# Side-chain variants of a minibinder against a Synergistales repressor

A helical surface that mixes nonpolar side chains with charged ones poses a double problem: a binder must cover the nonpolar groups closely without stranding or repelling the charges beside them. The site considered here, on a putative D-xylose utilization operon transcriptional repressor from Synergistales, was of this kind.

Target sequence, possibly a single domain: MLLKERYKTKSGFVYELMREKIVSGEWPQGMNIIVASVARDLGVSAIPVREAMKLLESEGLVVQEPHKGARVTEFDPEKIVEVMSIRGTLEGFAASAALPFLNAGAFADLRRRVGEMDGYVRAGECERFIAANKEFHRTIYSKGPFPMLNEMIFKLWDGGGFSHIVFAFRPERMEVANNDHKAILDALEKGDGERAERLIREHKLGLAKVLCDMGRKGASAR

Starting minibinder, 65 residues: MTDRERDEAELEAADEALVRAGDALYNYLFGEHPDRSIGWREALARVVRALRRYYRARMAVRRRQ

Predicted starting complex, target first:
């Protein structure tokens, strides 16, 4: 009754339950998720379970693998460190190179974006925060003289899905990330490209640390 | 070869080197059959060197405009 009022559809109820099992570690990393078993355990048909699985997959919490079926996402700490170290280095360079091309209008736009993200943090609007976060960084890097670098950065960004995972498991990290944005913007406004570069690198490695910590706990929860 | 022509040739070479280094790094991370023989730190270092070369070359050409 209370659960029914909280969840507006069967697929919404199933999604929240499955998500909680993944986030809590009750379903550990790499665990095979069998739609029929979940449906049976919850007393629902397979349809809402498959719908919930699609949403979990879009958030990076579940992966579909040929010959292995659906599984809880596994976090490879070495791969995470590799990708985020590379992104942090490239993104820091891109921001420093963009600095001479950021005018007063660009800074005003970046300040507005940070303020909008403060609103998303307070309202718990995770998907809007994730999209705005990416556009904050893109707006900076796109001002620089390296269109190929920008393409490379966002190809790597899209290949990981790490923002969805971090903020799904640790939504309080949205405020931390936006405080990092404020510090990065302050450095850029003061003309301190080296500080902005360092802060961006630290920002990405901070996300890597969160992902690695989640990966270790999820793997060991068996 | 004039100084301008030399700077423009270096910019073109630097651009090509950057494209190659970036493609190699992407393939290292996300390719189906990545060559892991050099490690990620070296793959990244190659991109950083190509970026710095490209930046210097682009500034040299820009100064002549």
């Amino acid at each position: 009754m209370l659960l029914k009022e909280r969840y507006k559809t069967k697929s919404g109820f199933v999604y929240e339950l499955m998500r909680e099992k993944i986030v809590s570690g009750e379903w550990p990393q790499g665990m095979n998720i069998i739609v029929a078993s979940v449906a049976r355990d919850l007393g629902v048909s397979a349809i809402p379970v498959r719908e919930a699985m699609k949403l979990l997959e879009s958030e990076g919490l579940v992966v579909q693998e040929p010959h292995k079926g659906a599984r809880v996402t596994e976090f490879d700490p070495e791969k995470i460190v590799e990708v985020m170290s590379i992104r942090g280095t490239l993104e820091g360079f891109a921001a420093s190179a963009a600095l001479p091309f950021l005018n007063a209008g660009a800074f005003a736009d970046l300040r507005r974006r940070v303020g909008e993200m403060d609103g998303y943090v307070r309202a718990g609007e995770c998907e809007r925060f994730i999209a705005a976060n990416k556009e904050f960084h893109r707006t900076i890097y796109s001002k620089g003289p390296f269109p190929m670098l920008n393409e490379m950065i966002f190809k790597l960004w899209d290949g990981g899905g790490f923002s969805h995972i971090v903020f799904a498991f640790r939504p309080e990290r949205m405020e931390v990330a936006n405080n990092d944005h404020k510090a990065i913007l302050d450095a850029l406004e003061k003309g301190d490209g080296e500080r902005a570069e360092r802060l961006i690198r630290e920002h990405k490695l901070g996300l890597a640390k969160v992902l690695c910590d989640m990966g270790r706990k999820g793997a060991s929860a068996r | 070869m004039t100084d301008r022509e030399r700077d423009e040739a270096e910019l073109e070479a630097a651009d090509e080197a950057l494209v190659r280094a970036g493609d190699a790094l992407y393939n290292y991370l996300f390719g189906e059959h990545p060559d892991r023989s050099i490690g990620w730190r070296e793959a990244l270092a190659r991109v950083v060197r190509a970026l710095r070369r490209y930046y210097r070359a682009r500034m040299a050409v820009r100064r002549r405009q």

All structures and binding effects described here were computed, and none was measured. Each round applied a mutation to the baseline, the best design up to that point. Mutated positions always belong to the binder.

## Round 1: L44Y

L44, on the binder's second helix, rested against target I86, T89 and L90 and was replaced by tyrosine. The variant's affinity was estimated to be lower than the baseline's. No reliable bound pose emerged, so crowding by the larger, polar-tipped ring was only a possible explanation.

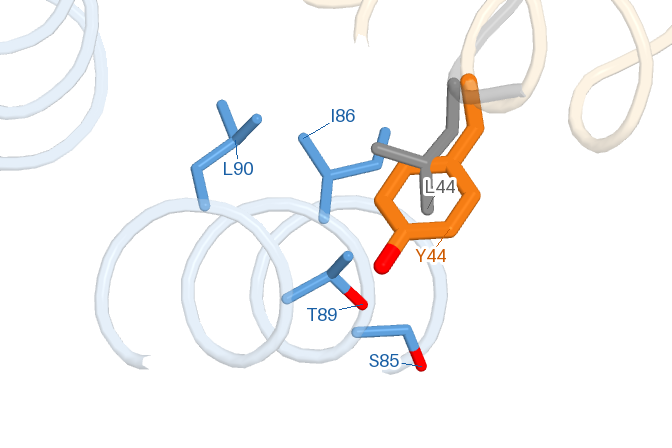
L44Y laid onto the earlier design's pose, with the old side chain in gray, the new one in orange, and target S85, I86, T89 and L90 in blue. Here and below, any dashes link polar atoms that lie close in one sampled model; only those that persist from model to model count as bonds in the text.

## Round 2: Y26S

Y26S removed a first-helix ring that lay against target K155. The predicted call was no appreciable difference, and the baseline was kept. Serine only grazed target M152, suggesting that the ring's packing had contributed little in this design.

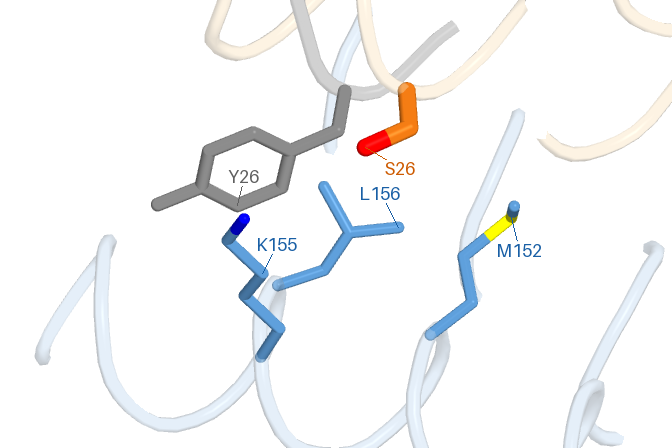
Y26S beside target M152, K155 and L156.

## Round 3: L44A

Alanine replaced the leucine that touched target I86, T89 and L90. Under L44A, computed affinity moved downward. The binder could not be placed with confidence; a methyl group was probably too short to preserve the leucine's packing.

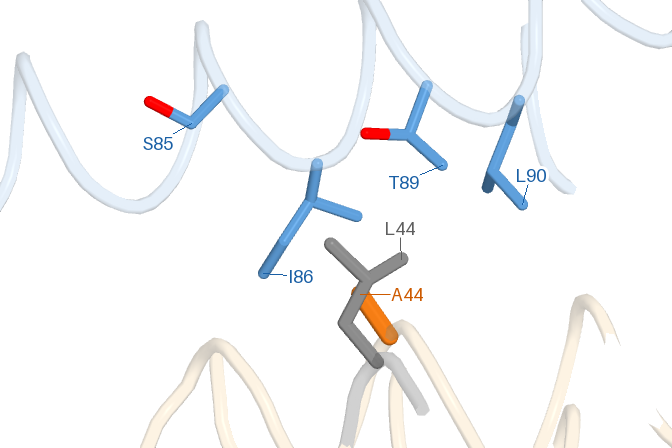
L44A with target S85, I86, T89 and L90.

## Round 4: L44F

L44F exchanged the same leucine, against target I86, T89 and L90, for a nonpolar ring. This form was predicted to perform worse than the baseline. Its pose was uncertain, but because phenylalanine lacks a hydroxyl, polarity alone seemed unlikely to explain the tyrosine result.

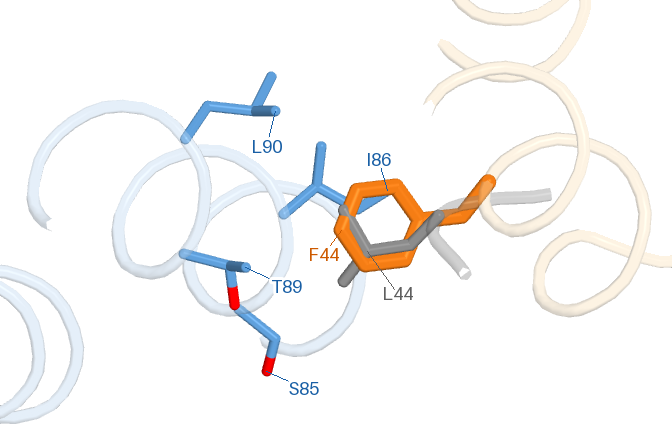
L44F near target S85, I86, T89 and L90.

## Round 5: L44W

Tryptophan was introduced where L44 met target I86, T89 and L90. The change seemed to hurt predicted binding. No dependable complex was obtained, and the indole, like the smaller rings, may have exceeded the available space.

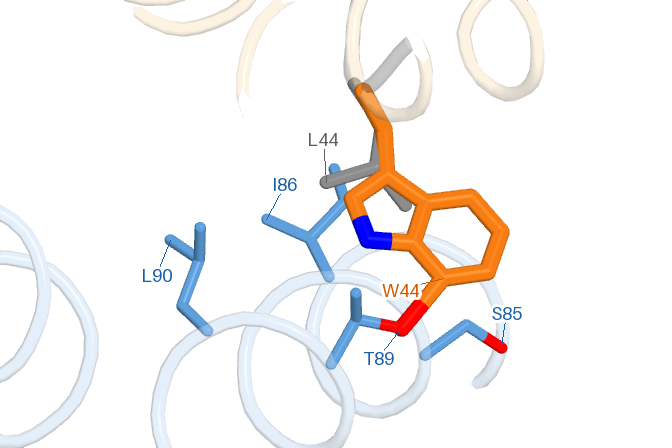
L44W alongside target S85, I86, T89 and L90.

## Round 6: L44N

L44N offered target I86, T89 and L90 an amide of roughly leucine's size. By prediction, it probably left the binder less tightly bound. The pose was unresolved, although burying an amide among largely nonpolar groups would be expected to carry a desolvation cost.

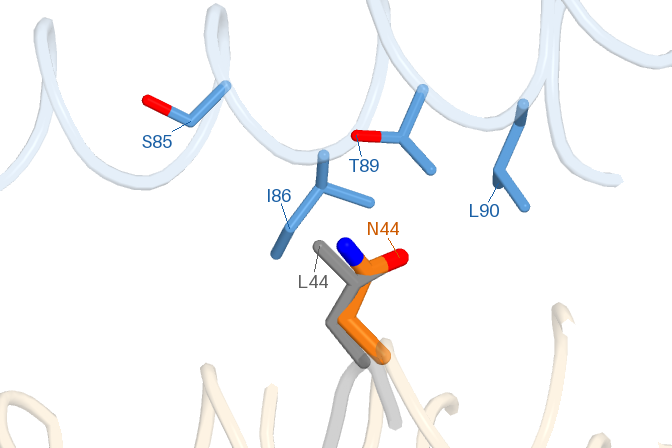
L44N and target S85, I86, T89 and L90.

## Round 7: L44I

The leucine contacting target I86, T89 and L90 was changed to its isomer, isoleucine. Affinity was estimated to fall below the baseline's, so L44 again stayed. No trustworthy pose resulted. Size and hydrophobicity were conserved, which suggested that the position of the side-chain branch also mattered.

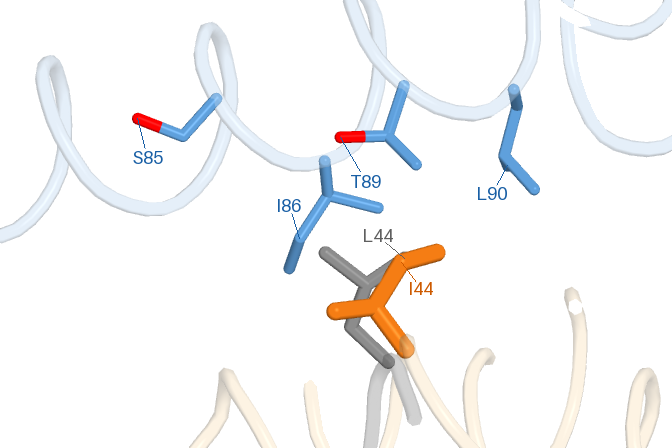
L44I next to target S85, I86, T89 and L90.

## Round 8: R58Y

R58, late in the second helix, touched P145 in a target loop and was replaced by tyrosine. The predicted call was better binding, and R58Y entered the baseline. Y58 retained target P145 and also reached target F101. A flat ring plausibly suited these nonpolar rings better than a flexible, charged arginine did.

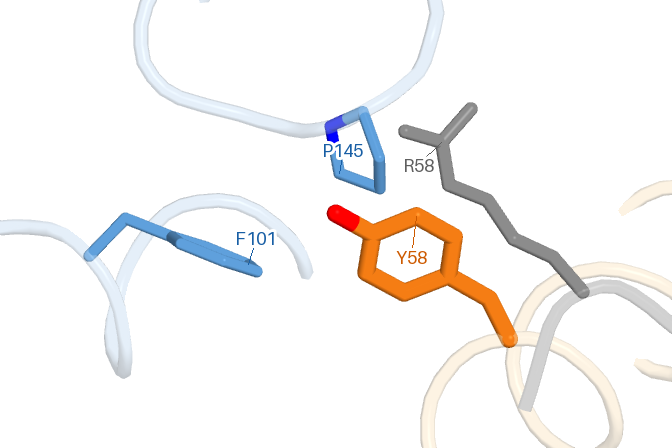
R58Y with target F101 and P145.

## Round 9: L29R

L29R placed a charge on the first helix, where leucine had packed against target I86 and L156. Under this mutation, modelled affinity declined, and L29 was retained. R29 instead touched target V83 and lay near target K79. Lost packing and repulsion between positive charges probably both contributed.

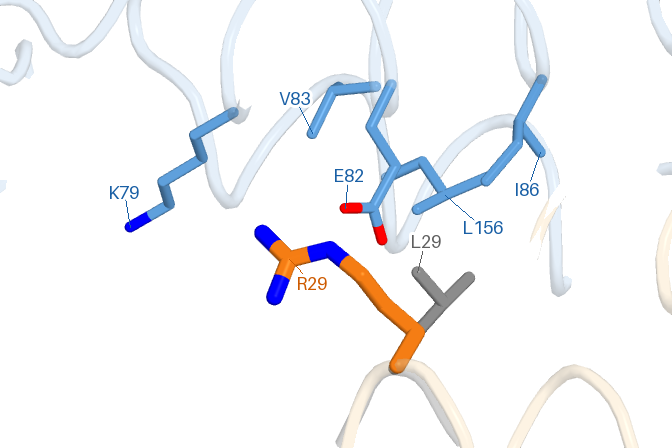
L29R among target K79, E82, V83, I86 and L156.

## Round 10: Y26S

Y26S was repeated on the baseline carrying R58Y, in which Y26 both packed against and hydrogen-bonded to target K155. The serine form was predicted to perform better and was carried forward. As before, S26 only brushed target M152. These contacts did not explain the gain, but the contrast with round 2 suggested a dependence on the rest of the design.

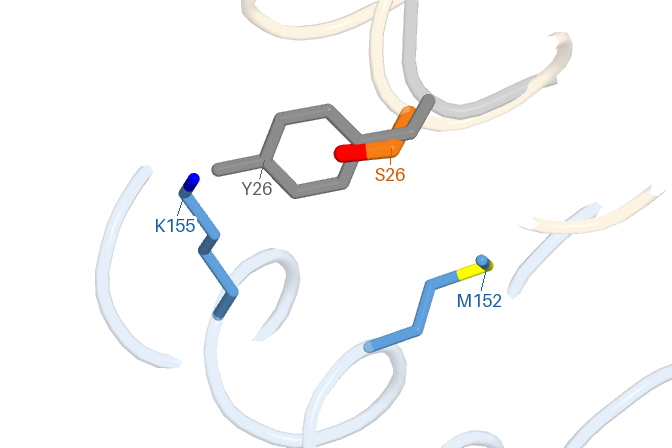
Y26S near target M152 and K155.

## Round 11: R62P

R62, near the end of the second helix, lay against target F101 and was mutated to proline. The change appeared to hurt predicted binding severely and was not kept. No reliable pose remained. Proline lacks a backbone amide hydrogen and may have distorted the helical segment that also carried Y58.

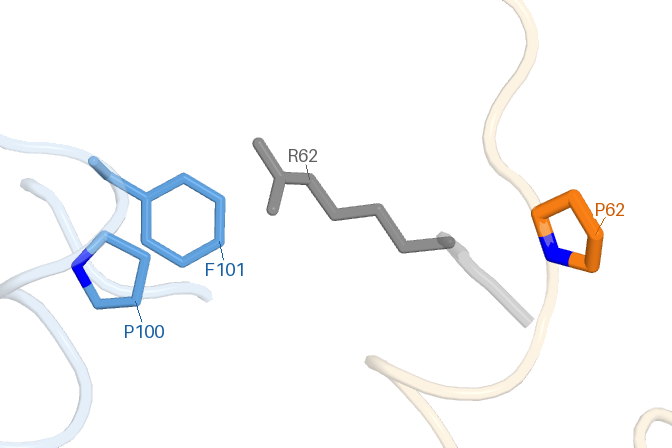
R62P beside target P100 and F101.

## Round 12: Y55F

Y55F removed the hydroxyl from a second-helix ring that contacted target A97 and F146. The binder was expected to hold the target about as tightly as before, and Y55 stayed. F55 kept both contacts and added target F93 and P145. The ring therefore seemed to matter more than its hydroxyl.

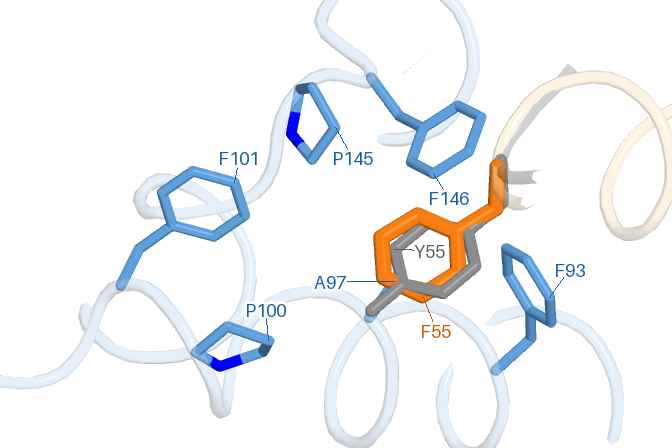
Y55F with target F93, A97, P100, F101, P145 and F146.

## Round 13: S26I

S26, in marginal contact with target M152, was replaced by isoleucine. Affinity was estimated to be close to that of the baseline, which kept serine. I26 packed against target K155, while binder Y58 lost its contact with target F101; the two effects may have offset each other.

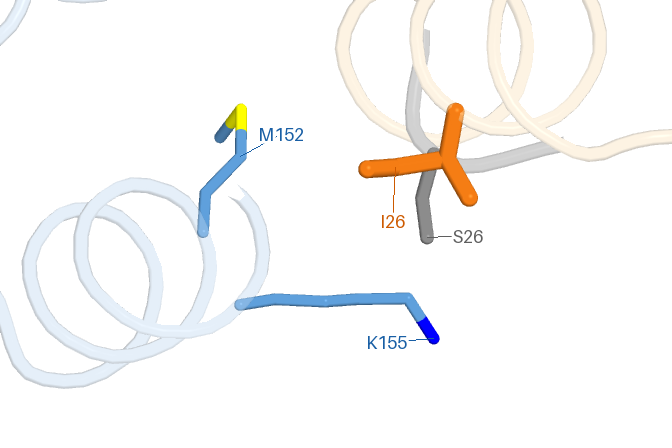
S26I alongside target M152 and K155.

## Round 14: L51T

Threonine replaced L51, which sat midway along the second helix against target F93, F146 and L149. The predicted call was far worse binding, and leucine was retained. The complex could not be modelled confidently. A shorter, polar residue with lower helix propensity probably left this hydrophobic cluster poorly covered.

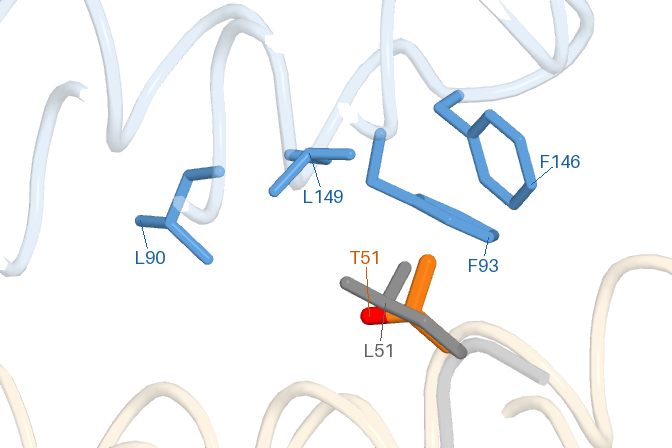
L51T among target L90, F93, F146 and L149.

## Round 15: V47Y

V47, on the second helix, scarcely reached target L90 and was changed to tyrosine. Under V47Y, computed affinity moved upward, and the mutation joined the baseline. Y47 packed against target L90, L149 and M152, and binder M59 gained a contact with target P100. The ring apparently filled space that valine had left open.

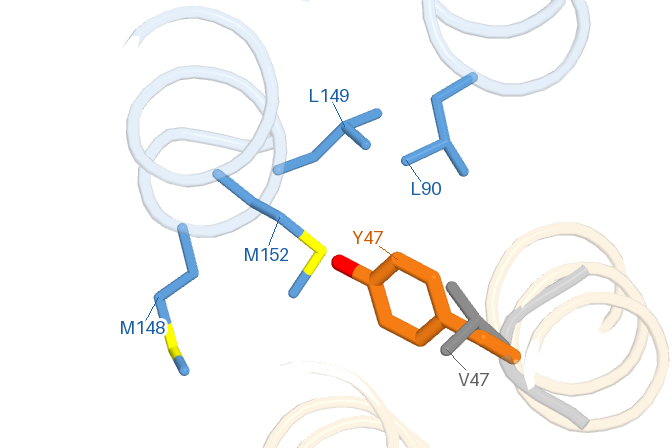
V47Y with target L90, M148, L149 and M152.

## The combined variant: Y26S, V47Y and R58Y

The highest-ranked design carried Y26S, V47Y and R58Y. It was predicted to bind far better than the starting design, and its interface was modelled with confidence.

Final sequence: MTDRERDEAELEAADEALVRAGDALSNYLFGEHPDRSIGWREALARYVRALRRYYRAYMAVRRRQ

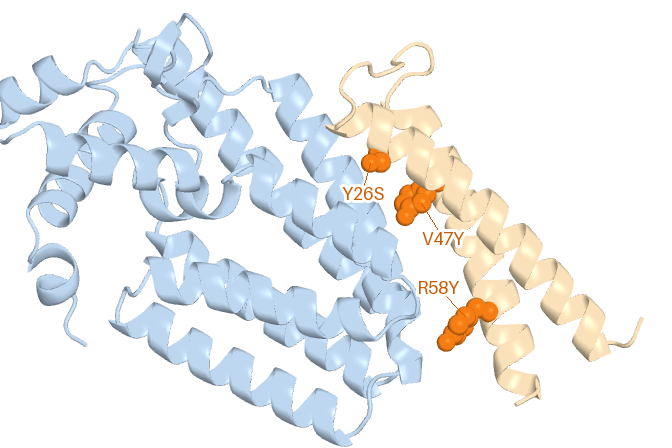
The final complex, with the target in pale blue, the binder in pale orange, and the side chains changed by Y26S, V47Y and R58Y as orange spheres.

The predictions favored a continuous nonpolar and aromatic face along the binder's second helix. Leucine was preferred at position 44, against target I86, T89 and L90, and at position 51, against target F93, F146 and L149. Tyrosine was favored at position 47, reaching target L90, L149 and M152, and at position 58, spanning target F101 and P145. Either tyrosine or phenylalanine served at position 55. On the first helix, position 29 favored leucine over arginine, whereas position 26 needed no large side chain. Binder L25, F30, W40 and Y54 also contacted the target but were not varied.

The predictions argued against rings, truncation, an amide or altered branching at binder position 44, a small polar residue at 51, a positive charge at 29 near target K79, and proline at 62. Added bulk was favored where a side chain had fallen short of the target's nonpolar surface, as at 47, and disfavored where leucine already packed against it, as at 44.